The target is a lipoyl-binding domain-containing protein from Pseudomonadota, and the sequence used here may be just one domain of it. Its binding site spans strands and loops, where exposed hydrophobic side chains lie among acidic residues and backbone groups available for hydrogen bonding.

Target sequence: MADLVVSSGFWVTRMLPEGTVEKWLVADGADVASDDPLVDLRIENQLVRLKSPDTGRLTIFAQQNSIVEPGTVVARVSHA

Starting design, a 71-residue minibinder: DEEYDRASREFLRAREDLIEARRELIRAIREGRSDVLEALRRFLEAEERYRRARERHKEAQREALRRRLAQ

Folding the sequences together gives this model.
Amino acid sequence: MADLVVSSGFWVTRMLPEGTVEKWLVADGADVASDDPLVDLRIENQLVRLKSPDTGRLTIFAQQNSIVEPGTVVARVSHA
Amino acid sequence: DEEYDRASREFLRAREDLIEARRELIRAIREGRSDVLEALRRFLEAEERYRRARERHKEAQREALRRRLAQ
């Protein structure tokens, strides 16, 4: 079981305090493998792509257009 | 979820309005335009709308998640 977490390292400026989920590349409940691209986040003018931290079943917590901040857990990958 | 969708649209619009208002203010200052104070007023108003829309959207996304997990 591994959480997909928004890293504080994505914020190199002080303009806006948050980002948003731009698009999930896989469906909620899908089976995913380690390093599969899962989601694009919009942080100011940059897209940041997060990859699966493990192999398993994806549970999405932060749906499209949700606000994300440093430390936000956007999803979980669980073993069957 | 209609509440989540409306809140997200309002937030995203407010964010775009804030970005544009900031750009216009910077441009007005750089060009020495006579309407700099009006551009500042518009920027401050956009910032307040952004802050309120952000709070509404954060609440709506928490409620939407709670409903999904309860099912």

Every structure here is computed, and every verdict on binding is a prediction drawn from a modelled interface rather than a measurement.

The binder presents two helices. On helix 1, Y4 rests on target Q63 and hydrogen-bonds to target Q64 and S66, while F11, L12, R15 and R22 lie against target I67, N65, L16 and M15, respectively. On helix 2, Y50 and R54 engage target E18, K58 pairs with target E69, and L65 meets target F61. Binder H57, Q61 and R68 hydrogen-bond to the target backbone. Mutations always refer to the binder, and each variant is compared with its parent, the best design so far.

The first variant, Y4R + R68F, is predicted to be severely damaging. In the parent, Y4 bonds to the backbone of target Q64 and S66, and R68 bonds to target Q63 and the I60 backbone. The variant has no reliable bound arrangement. Arginine lacks tyrosine's rigid ring and phenylalanine's side chain cannot replace arginine's hydrogen bonds, so either mutation could be responsible.

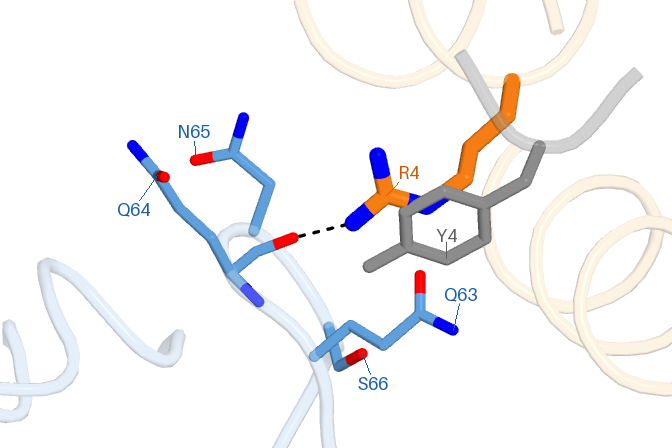
Y4R beside target Q63 to S66, with the old side chain in gray, the new one in orange and target residues in blue. Dashes in these pictures mark polar contacts in a single prediction; a bond that most other predictions lack is treated as absent in the text.

With F11L, the modelled interface deteriorates sharply. F11, on helix 1, lies against target I67, and without it the binder cannot be placed with confidence. Leucine is also hydrophobic, so this single mutation suggests that the ring's size or flat shape matters.

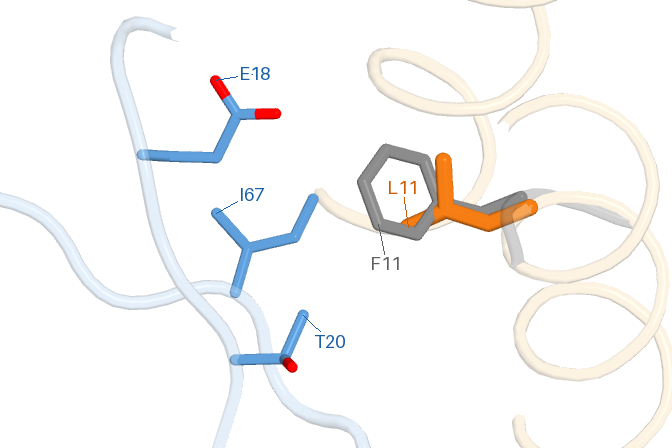
F11L overlaid on the parent's pose, near target E18, T20 and I67.

L12Q + K58E is predicted to be damaging, and its docking is uncertain. Glutamine makes the surface facing target N65 more polar. K58 touches target I67 and forms a salt bridge with target E69, so glutamate there probably turns attraction into repulsion, although the two effects cannot be separated.

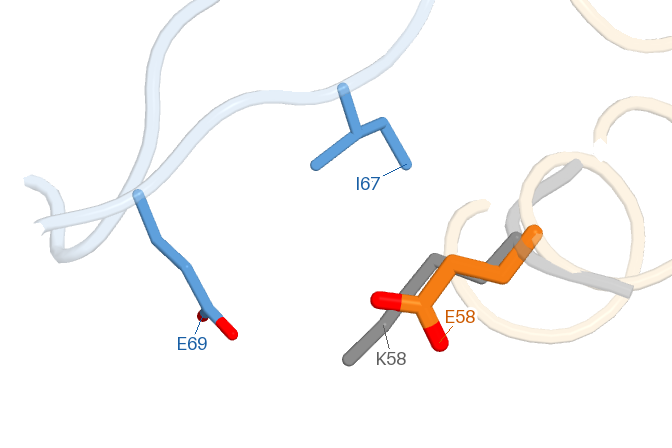
K58E with target I67 and E69.

S8T + Q61N makes the modelled interface much worse, leaving no dependable pose. Binder S8 only grazes target N65, whereas Q61 lies across target S66 and I67 and bonds to the I67 backbone. Asparagine keeps the amide but is one carbon shorter and may not reach. Threonine's branching could also disturb helix 1.

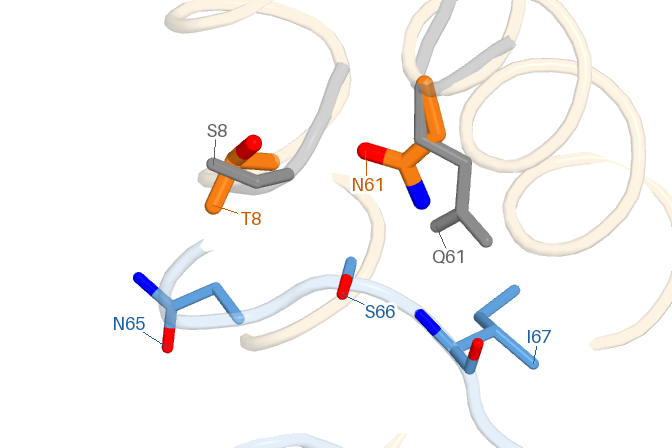
Q61N and S8T near target N65, S66 and I67.

For Y4L + R68A, the prediction is heavy damage. Neither new side chain can supply the hydrogen bonds that Y4 and R68 make to the target backbone, and no convincing complex emerges. Those polar contacts may be important, but the same two positions have again changed together.

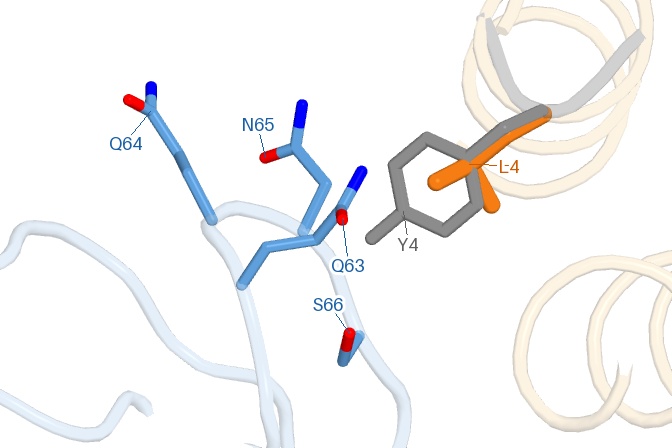
Y4L superimposed on the parent's pose, beside target Q63 to S66.

R22H is predicted to be advantageous. This helix 1 position contacts target M15 before and after, and a compact, mostly neutral ring may suit methionine better than a long, charged side chain. Elsewhere, binder R15 gains a hydrogen bond to target T20, R68 trades its bond to target Q63 for a salt bridge with D28, and Y4 exchanges a hydrogen bond to target S66 for packing. R22H is carried forward.

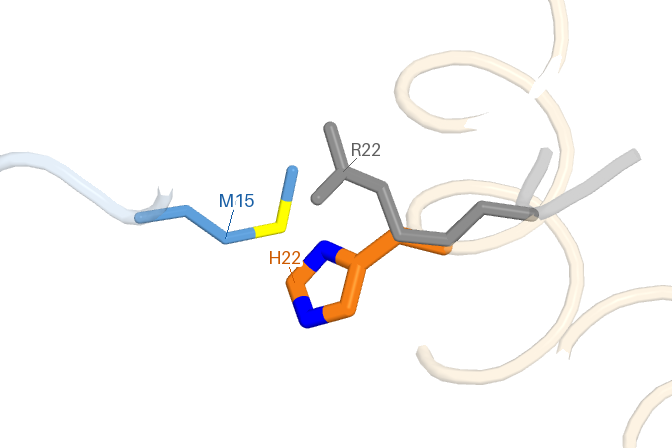
R22H next to target M15.

On this new parent, F11K + R54H causes a steep deterioration of the modelled interface, and the binding mode becomes unclear. In the parent, F11 covers target E18, T20 and I67, while R54 forms a salt bridge with E18. Lysine puts a charge beside hydrophobic I67, and histidine is probably too short and too weakly charged to preserve the bridge.

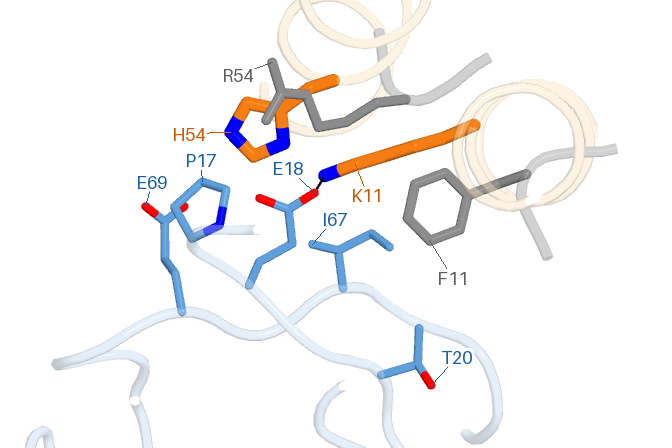
F11K and R54H among target P17, E18, T20, I67 and E69.

I19F + R54M is predicted to be tolerated, with no clear gain, so the parent stays. On helix 1, F19 keeps isoleucine's contact with target L16 and also reaches M15. On helix 2, M54 gives up the salt bridge but lies against target E18 and I67. Added packing may offset the lost charge pair, which appears dispensable in this setting.

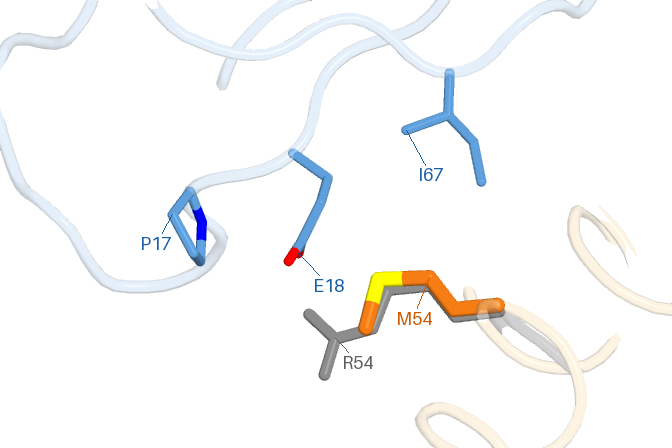
R54M with target P17, E18 and I67.

H57L + Q61Y is strongly damaging in the prediction. Both original helix 2 residues touch target I67, with H57 bonding to the backbone of target N65 and Q61 to that of I67. Leucine has no polar group to offer and tyrosine has a very different reach, either of which could explain why the binder finds no settled position.

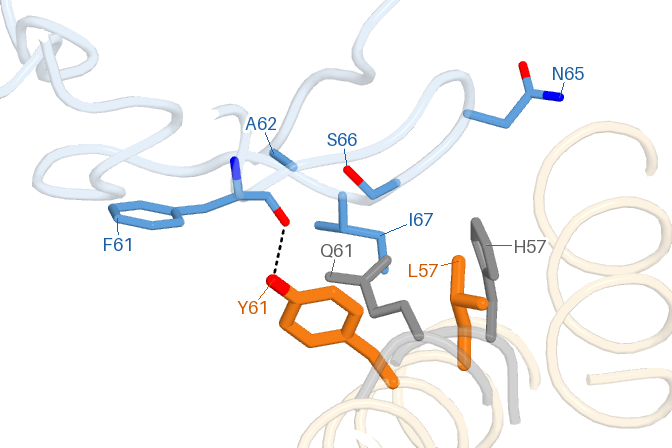
H57L and Q61Y near target F61, N65, S66 and I67.

S8A + R15V leaves the modelled interface about as good as before and is not kept. Like serine, A8 only brushes target N65. V15 loses arginine's hydrogen bond to target T20 and most of its contact with L16, and binder R68 loses its bridge to target D28. Evidently a contact can appear in a model yet contribute little.

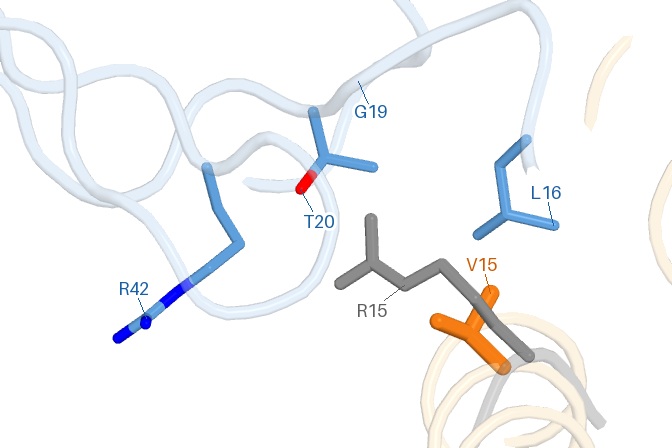
R15V facing target L16, G19, T20 and R42.

With Y4W + R15K, the modelled interface deteriorates badly and no trustworthy pose remains. Lysine may alter the contacts with target L16 and T20, but position 15 has just accepted valine, so suspicion falls on Y4W. Tryptophan is aromatic, yet it is bulkier and lacks the hydroxyl that tyrosine presents to the backbone of target Q64 and S66.

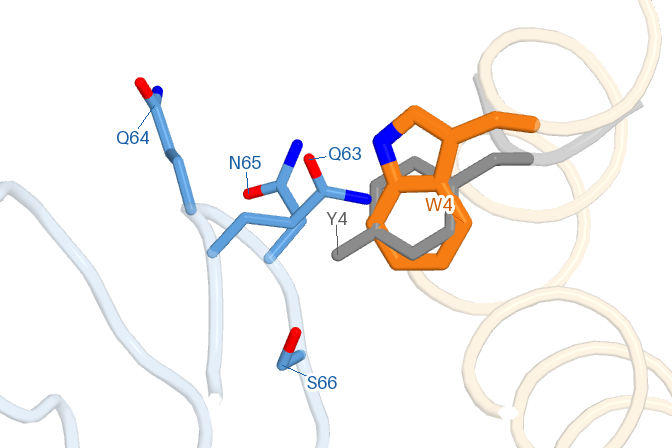
Y4W alongside target Q63 to S66.

I19L + Y50R improves the modelled interface. L19 maintains the contact with target L16. On helix 2, Y50's hydrogen bond to target E18 becomes a salt bridge from R50, which also rests on target P17. Binder L18 now meets target M15 and R54 meets target I67, while R68 regains target Q63 but loses its bonds to D28 and the F61 backbone. A positive charge beside E18 is a plausible source of the gain, though neither mutation is tested alone. Both join the parent.

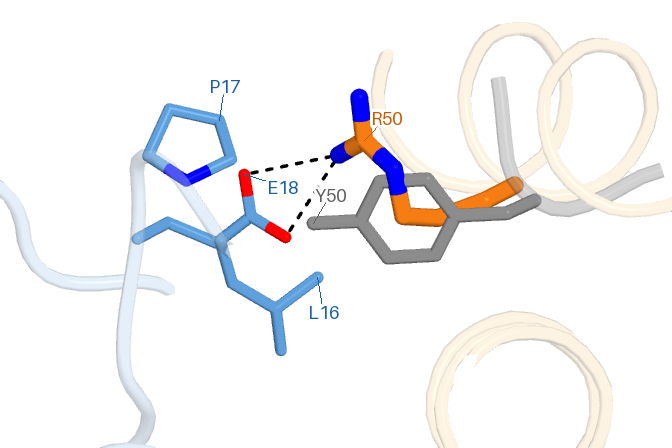
Y50R beside target L16, P17 and E18.

L12V + K58R is predicted to be highly damaging, with the binder's placement left in doubt. Valine is shorter than leucine and less suited to a helix, so it may lose the contact with target N65. Arginine retains the charge that pairs with target E69, but its broader tip may fit poorly beside I67. Conservative mutations can still upset local geometry.

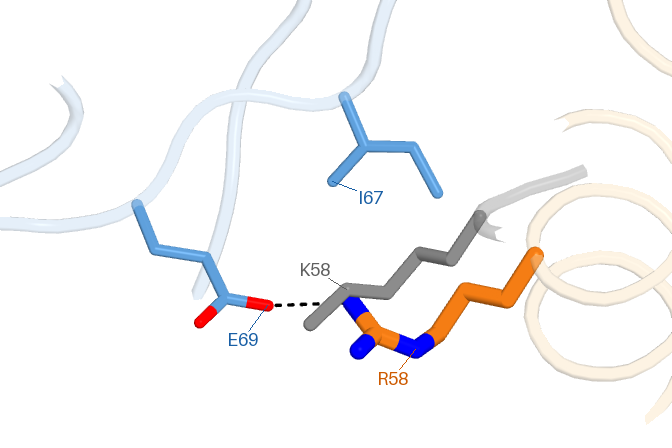
K58R near target I67 and E69.

K58P + L65M brings a large deterioration of the modelled interface and no well-defined complex. Proline removes the salt bridge to target E69 and probably distorts helix 2, since it lacks the backbone NH that a helix uses for hydrogen bonding. Any effect of methionine on the contact with target F61 cannot be read separately.

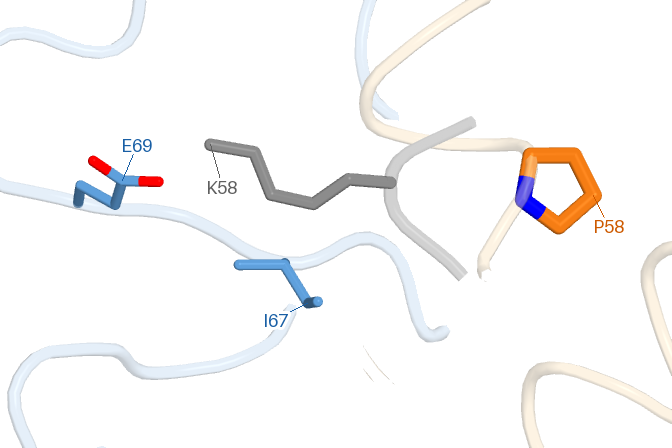
K58P laid over the parent's pose, with target I67 and E69.

S8A + E59V is predicted to be advantageous and becomes the parent. Position 8 still only skims target N65, and position 59 has no persistent target contact before or after. Binder K58 stops touching target I67. These contacts do not explain the gain. Alanine may stabilize helix 1, although S8A brought no net benefit alongside R15V.

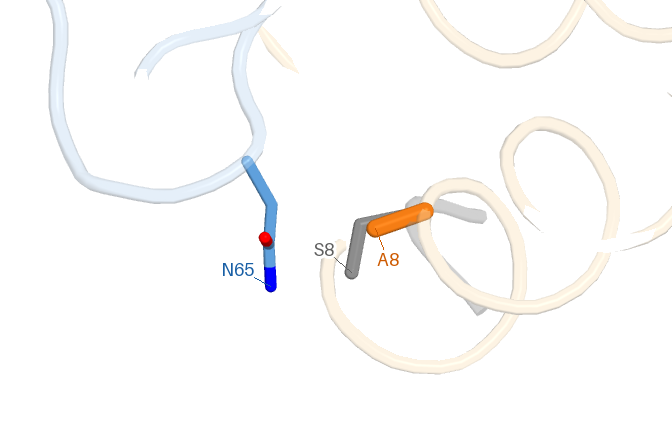
S8A next to target N65.

With F11Y + R23Y, the modelled interface deteriorates, and the parent is retained. Y11 still covers target E18, T20 and I67 and adds a hydrogen bond to E18, while position 23 makes no lasting contact in either form. However, binder R15 and L19 lose their packing against target L16, as does R50 against target P17. The new bond may come at the cost of the neighbouring fit.

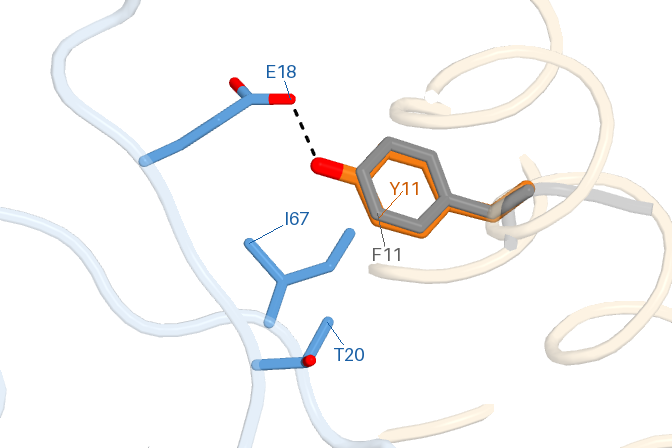
F11Y with target E18, T20 and I67.

Y4T + R54K is predicted to be very damaging. K54 preserves arginine's salt bridges to target E18 and E69 and its contact with I67. T4, in contrast, loses tyrosine's hold on target Q63, Q64 and S66, making it the likelier cause. Elsewhere, binder L18 parts from target M15 and Q61 loses its packing against target I67, although K58 regains contact there.

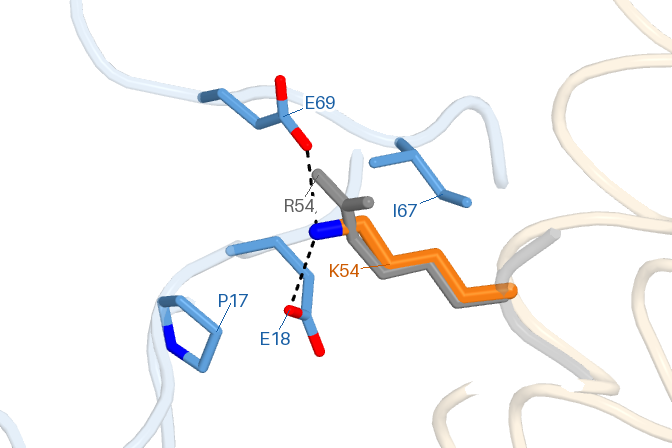
R54K among target P17, E18, I67 and E69.

The best design overall carries S8A + I19L + R22H + Y50R + E59V. Its interface is modelled with confidence and is predicted to be far better than that of the starting design.

Final sequence: DEEYDRAAREFLRAREDLLEAHRELIRAIREGRSDVLEALRRFLEAEERRRRARERHKVAQREALRRRLAQ

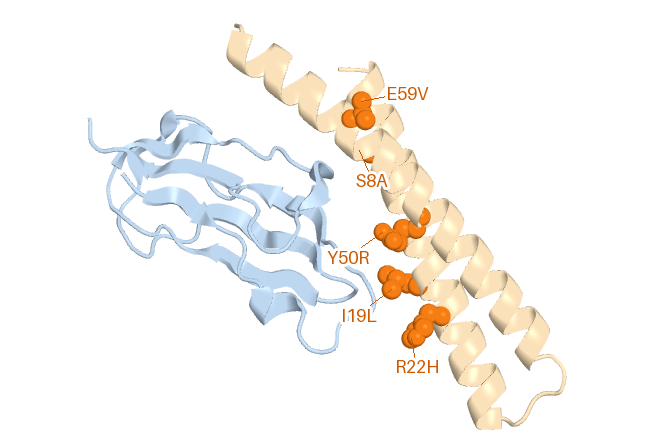
The final complex, with the target in pale blue, the binder in pale orange and side chains that differ from the start as orange spheres.

Against this target, the predictions favor a binder that hydrogen-bonds to the exposed backbone from Q64 to I67 and covers the I67 side chain. On the binder, that means tyrosine at 4, phenylalanine at 11, histidine at 57 and glutamine at 61, supported by L12 against target N65, L65 against target F61, and R68 reaching target D28 and the I60 and F61 backbone. Of these, only F11 is tested alone, so the case for the others rests on contacts and paired mutations.

The predictions also favor positive side chains at binder 50, 54 and 58, facing target E18 and E69, although methionine at 54 is tolerated alongside I19F. The hydrophobic patch at target M15 and L16 suits leucines at binder 18 and 19, histidine at 22 and phenylalanine at 43. Position 8 does well with a small residue, and position 15 appears permissive. The changes to avoid are shortening or enlarging the side chains that reach the target backbone, replacing the phenylalanine at 11, placing an acid opposite target E69, and putting proline in helix 2.